Mutating a minibinder against an Lrp/AsnC family regulator

The starting design is a 68-residue minibinder against an Lrp/AsnC family transcriptional regulator from Cellvibrionales.

Target sequence, possibly one domain of the protein: MSLRVFISIKTNQHNEKWASKFKAVVDKIPGVQEVYRMGGETDYLLKAIVKDMPDYDRLYQQLIKADLFDVSAGFVMEEIKYTSELPL

Starting binder sequence: SGDSPYEIVKKMLLEEAEELKKKGVSNEEPQVLELDAEDFTSEEFQDLIDIVRENPQLNTSINIKYPQ

This is the structural model for those sequences.
Amino acid sequence: MSLRVFISIKTNQHNEKWASKFKAVVDKIPGVQEVYRMGGETDYLLKAIVKDMPDYDRLYQQLIKADLFDVSAGFVMEEIKYTSELPL
Amino acid sequence: SGDSPYEIVKKMLLEEAEELKKKGVSNEEPQVLELDAEDFTSEEFQDLIDIVRENPQLNTSINIKYPQ
């Protein structure tokens, strides 16, 4: 089975240089599936899939190479609805 | 102190899960368990996540907070 996690990142480096570094780091992490720049309190939101918590820890160790500031991870306990179908 | 953060949280979750199961009810309000990354090993986190996922009556989700 797998462990799905949403990682919320708040950066204290609001500049293009950091953003380019961040993109380069996340692009190399196999378990990171989606990365979004957000409005509101969180600057970036990542969706990741890992095997278990030890695997998540390895992913996190790669992620921090981007010089993160505030990080929190929310683990999916239950998938209530999922679809890739776009509303027409 | 006697119990580790892990032992305290695990005992709390298991006792509540058993109580809710005996009563045939679930927590009405979602519970968010915010855990500091420095207080738990990855194996301990895995065990707590498994407990919560195996006991949906807890109506609980787990968040990990990292120090700055």

The binder's second strand pairs with a target strand, with backbone hydrogen bonds from I62, I64 and Y66 to target F75, A73 and V71, respectively. Its second helix lays S42, F45, Q46, I49, V52 and R53 across a nonpolar patch made of target L3, M53, P54, F75 and M77. All structures and effects described here are computed predictions, unverified by experiment.

The first design carries I49W, at a helix position that touches target L3, M53, F75 and M77. The variant is predicted to bind more strongly than the start. Tryptophan meets the same residues, and its broad ring probably covers them more fully. Binder N63 gains a hydrogen bond to the backbone of target A73, S42 trades target M53 for D57, and V52 loses target M77. This design becomes the current lead.

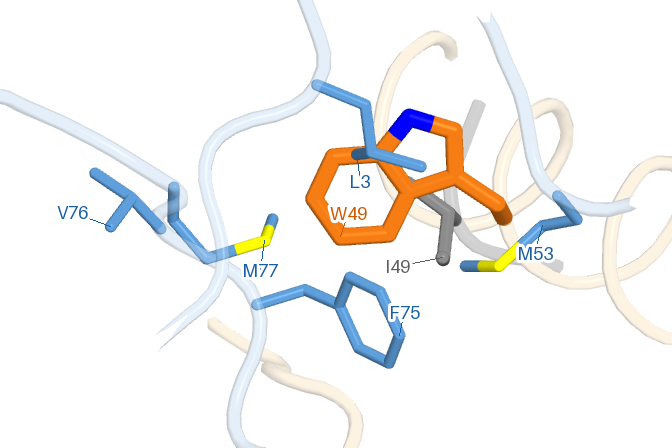
I49W beside target L3, M53, F75 and M77, with the old side chain gray, the new one orange and target residues blue. Here and below, any dashes link polar atoms that lie close in one sampled model; the discussion ignores those that don't recur across predictions.

Next come I62D and Q68R. I62 pairs with the backbone of target F75, while Q68 touches target F69 and hydrogen-bonds to its backbone. Predicted binding drops sharply, and the binder cannot be placed reliably. A charge in place of nonpolar I62 may upset the strand pairing, though either mutation could be responsible. Neither is kept.

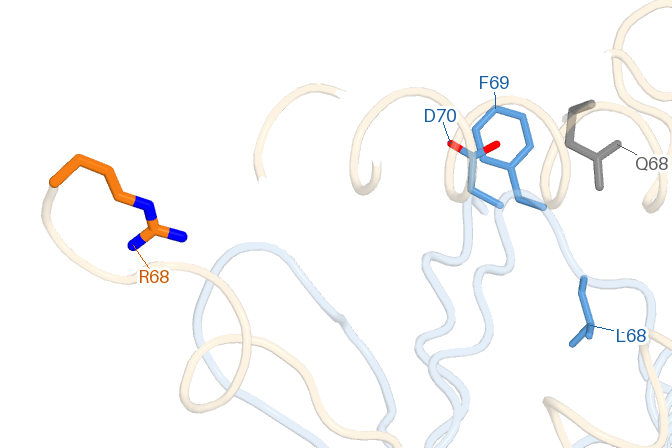
Q68R, laid onto the earlier design's pose, near target L68, F69 and D70.

Q68M alone replaces the terminal glutamine lying against target F69. The binding outlook is likely neutral. Methionine gives up the hydrogen bond and touches target F69 and D70, which suggests that the bond is worth little. The lead is unchanged.

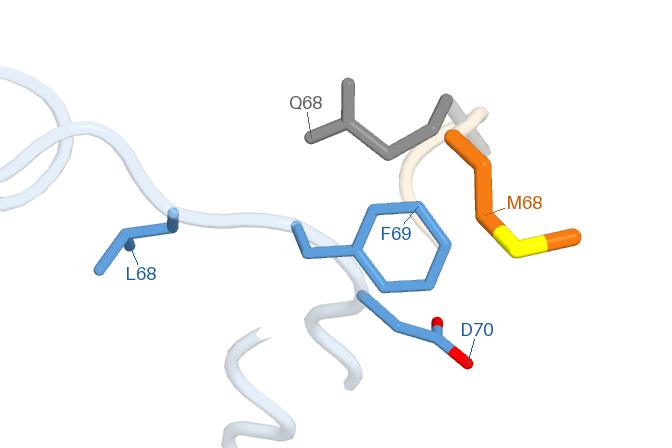
Q68M near target L68, F69 and D70.

Q46K and N63Y replace amides that hydrogen-bond to the target backbone, Q46 at M53 and N63 at A73. This variant is expected to bind far less strongly than the current lead, and no dependable bound arrangement emerges. Lost hydrogen bonds or added bulk could explain it, but the mutations cannot be judged separately. Both are dropped.

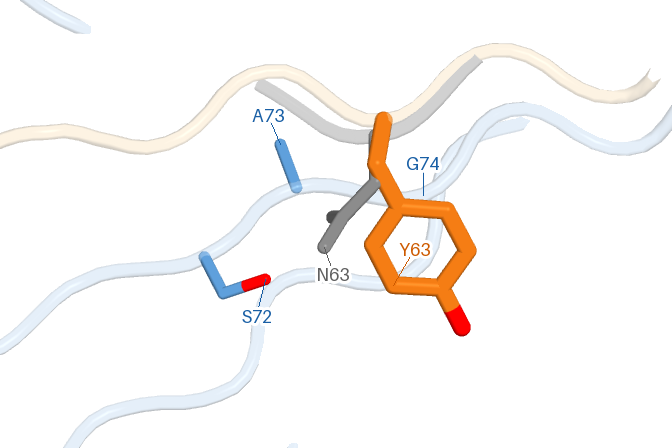
N63Y beside target S72, A73 and G74.

F45D changes a ring resting on target M53, and Q68L accompanies it at the contact with target F69. Modelled binding stays about level. The new residues keep those neighbours, although the hydrogen bonds from binder positions 63 and 68 disappear. The ring at 45 seems dispensable, unless the leucine offsets its loss. The lead stands.

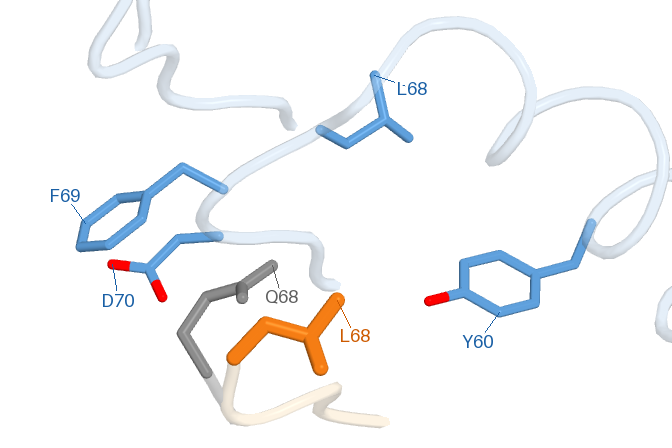
Q68L with target Y60, L68, F69 and D70.

Y66H alters a strand residue that nestles among target Y56, Y60 and V71 and hydrogen-bonds to Y56. The binding outlook is likely positive. Histidine preserves all of this, along with the backbone pairing, and binder I64 now reaches target Y56. A smaller ring that can still hydrogen-bond may let the strand settle more snugly. Y66H joins I49W in the current lead.

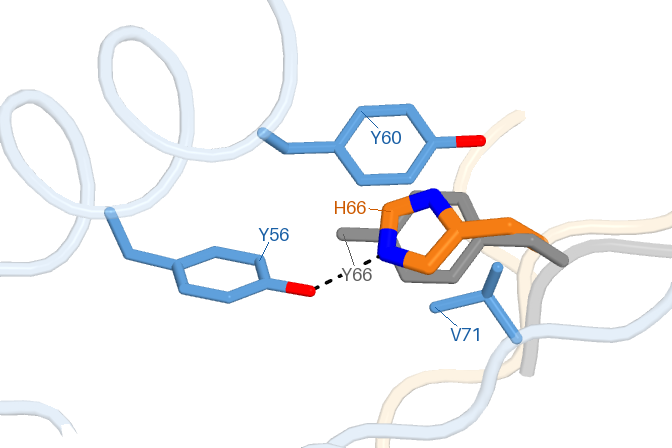
Y66H among target Y56, Y60 and V71.

The next design combines Q46H and Q68P. Q46 lies against target M53 and bonds to its backbone, and Q68 touches target F69. Computed binding falls steeply. Histidine keeps the bond and adds target D52, and proline adds target D70, but binder R53 loses a hydrogen bond that it makes in the lead to the backbone of target M77. The helix may have shifted, although the contacts hardly explain so large a loss. Both mutations are discarded.

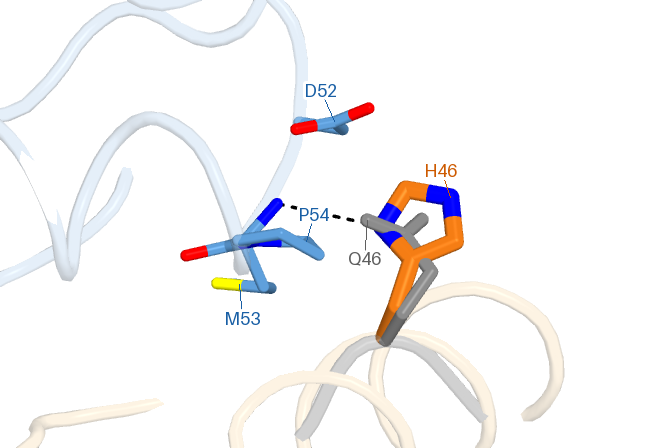
Q46H beside target D52, M53 and P54.

E38R changes a loop residue with no lasting target contact, while N63I removes the amide bonded to the backbone of target A73. The variant is predicted to bind more strongly than the current lead. R38 also makes no stable contact, and I63 only grazes target S72, A73 and G74, so the contacts leave the gain unexplained. Isoleucine's preference for strands or the changed charge could contribute. Both mutations are carried forward.

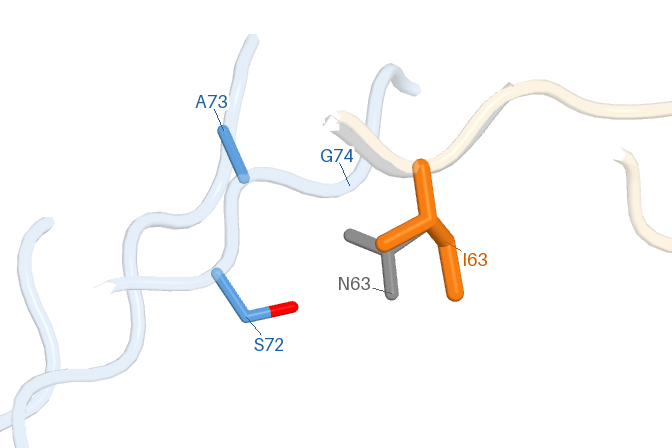
N63I beside target S72, A73 and G74.

S61D and Q68L alter residues touching target M77 and F69, respectively. Predicted binding drops sharply. Leucine holds its contact, but aspartate only brushes target M77, and binder I62 loses its backbone bond to target F75. Since Q68L appeared in a neutral design earlier, the likelier cause is a charge beside the target's nonpolar methionine. The lead keeps S61 and Q68.

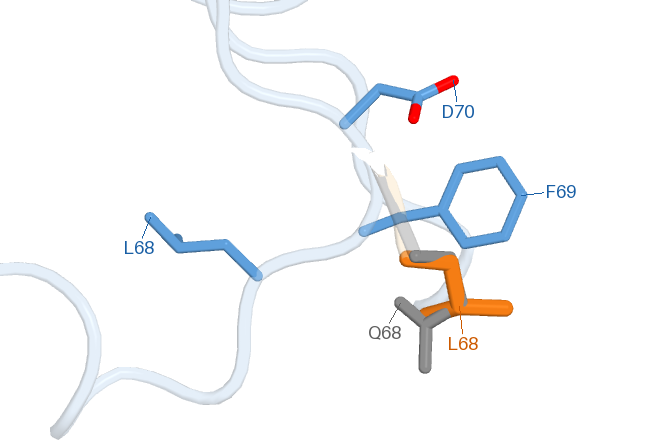
Q68L near target L68, F69 and D70.

H66I replaces the ring that bonds to target Y56 and sits against Y60 and V71. The predicted binding outlook is strongly negative. No trustworthy placement of the binder results. A branched aliphatic side chain offers neither a flat face nor a hydrogen bond, and probably fits poorly beside the target tyrosines. H66 stays.

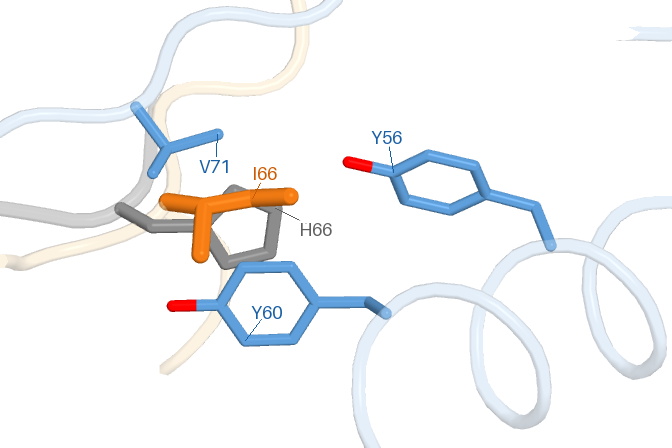
H66I, laid onto the earlier design's pose, with target Y56, Y60 and V71.

I63P and I64V change adjacent strand residues. I63 skims target S72, A73 and G74, while I64 contacts target Y56 and F75 and pairs with A73. The variant is expected to bind less strongly than the current lead. Proline barely reaches target A73 and G74, valine loses target Y56, and the bond from binder I62 to target F75 disappears. Proline may distort the strand, and valine may be too short. Neither is adopted.

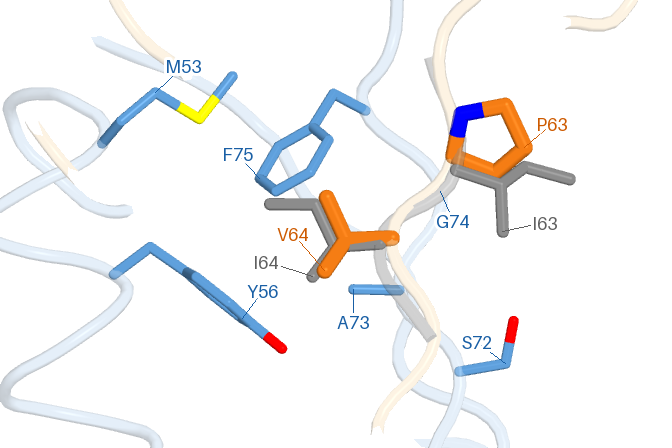
I63P and I64V with target M53, Y56, S72, A73, G74 and F75.

I62M changes a residue whose only contact is its backbone bond to target F75. Modelled binding holds roughly steady. Methionine keeps the bond and also reaches target M53, apparently serving as an equivalent nonpolar side chain. The lead retains I62.

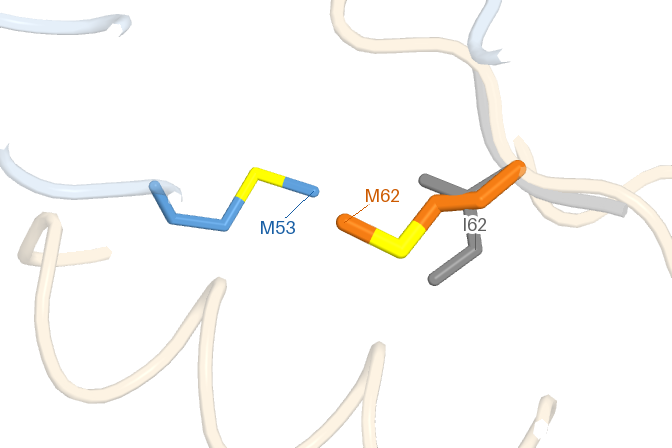
I62M beside target M53.

I62H puts a polar ring at the same position, paired with target F75. The computed binding outlook is strongly negative. The backbone bond survives, and binder K65 loses its contact with target S72, a small change for such a loss. Position 62 may need a nonpolar side chain to support the binder's own fold. The mutation is set aside.

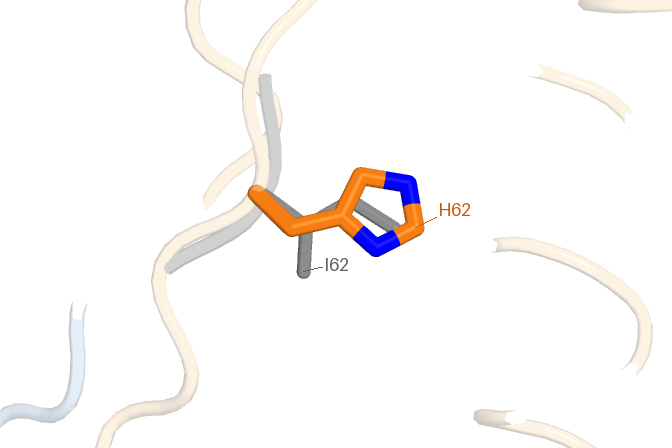
I62H, with no target residue close enough to be drawn.

H66D exchanges the ring lying among target Y56, Y60 and V71 for a short acid. The variant is predicted to bind less strongly than the current lead. Aspartate keeps the backbone pairing and both touches and hydrogen-bonds to target Y60, but its side chain no longer meets target Y56 or V71. A hydrogen bond apparently cannot replace the ring's surface, and the lead keeps H66.

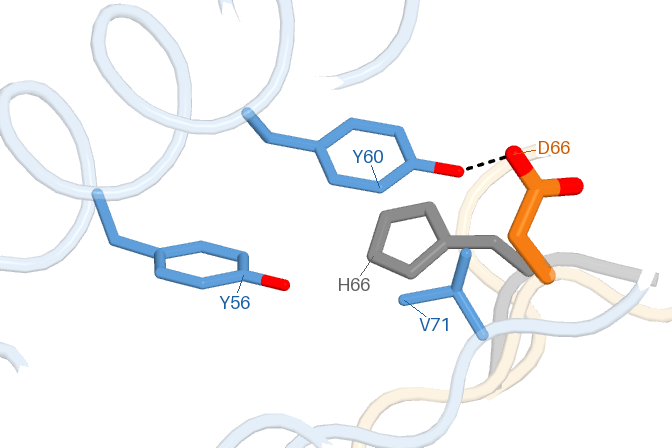
H66D among target Y56, Y60 and V71.

F45W enlarges the helix ring that rests on target M53. Expected binding stays about level. Tryptophan extends to target Y56 and D57 as well, to no evident benefit. Together with the earlier aspartate, this suggests a permissive position. F45 remains.

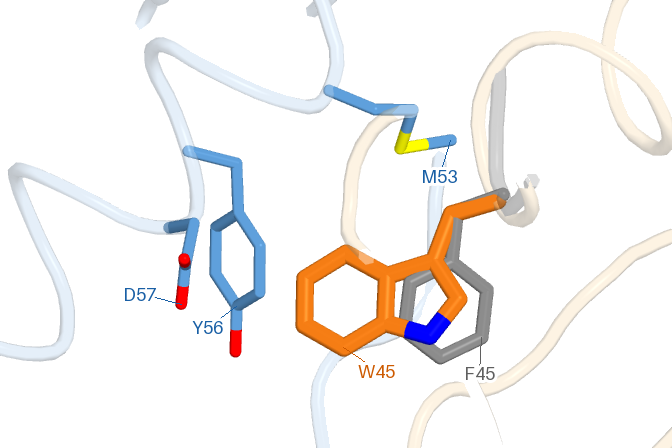
F45W with target M53, Y56 and D57.

S42Y and Q68N replace a serine against target P54 and D57 and the glutamine against target F69. The binding outlook is likely negative. Tyrosine adds target M53 and Y56, and the N68 backbone bonds to target D70, but binder R53 loses its bond to the backbone of target M77. Bulk at 42 may tilt the helix, although the effect of Q68N is not isolated. Neither is kept.

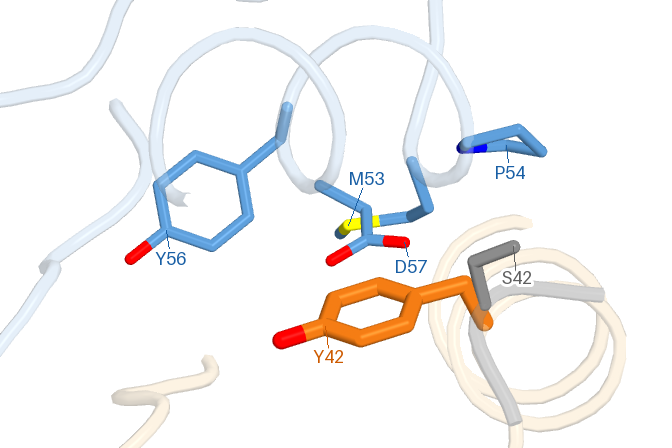
S42Y with target M53, P54, Y56 and D57.

The best design overall carries E38R, I49W, N63I and Y66H. Its interface is modelled with confidence, and it is predicted to bind far better than the start.

Final binder sequence: SGDSPYEIVKKMLLEEAEELKKKGVSNEEPQVLELDARDFTSEEFQDLWDIVRENPQLNTSIIIKHPQ

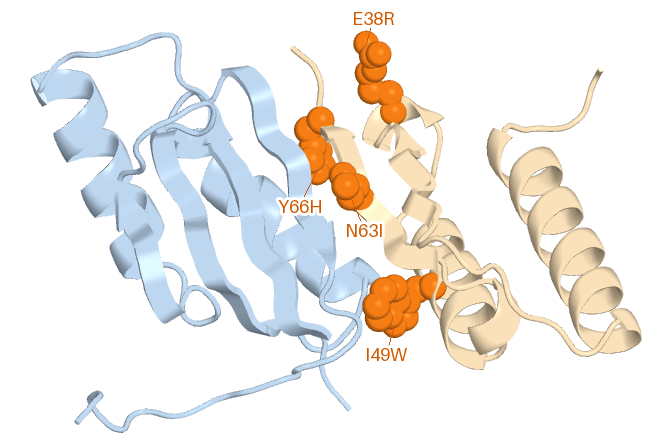
The whole final complex, with the target pale blue, the binder pale orange and the side chains that differ from the start as orange spheres.

For this target, the predictions favor a regular binder strand whose positions 62, 64 and 66 pair with target F75, A73 and V71. They favor isoleucine or methionine at 62 and a hydrogen-bonding ring at 66, with histidine ahead of tyrosine, while I64 supplies nonpolar contact with target Y56 and F75. On the helix they favor tryptophan at 49 over target L3, M53, F75 and M77, flanked by binder Q46 and R53 bonding to the target backbone. Binder R38 and I63 are supported only as a pair, and positions 45 and 68 appear fairly tolerant.

The predictions argue against polar residues at 62 and against losing the ring at 66. Less certainly, because these mutations came in pairs, they also disfavor an acid at 61, proline in the strand, bulk at 42 and replacing Q46.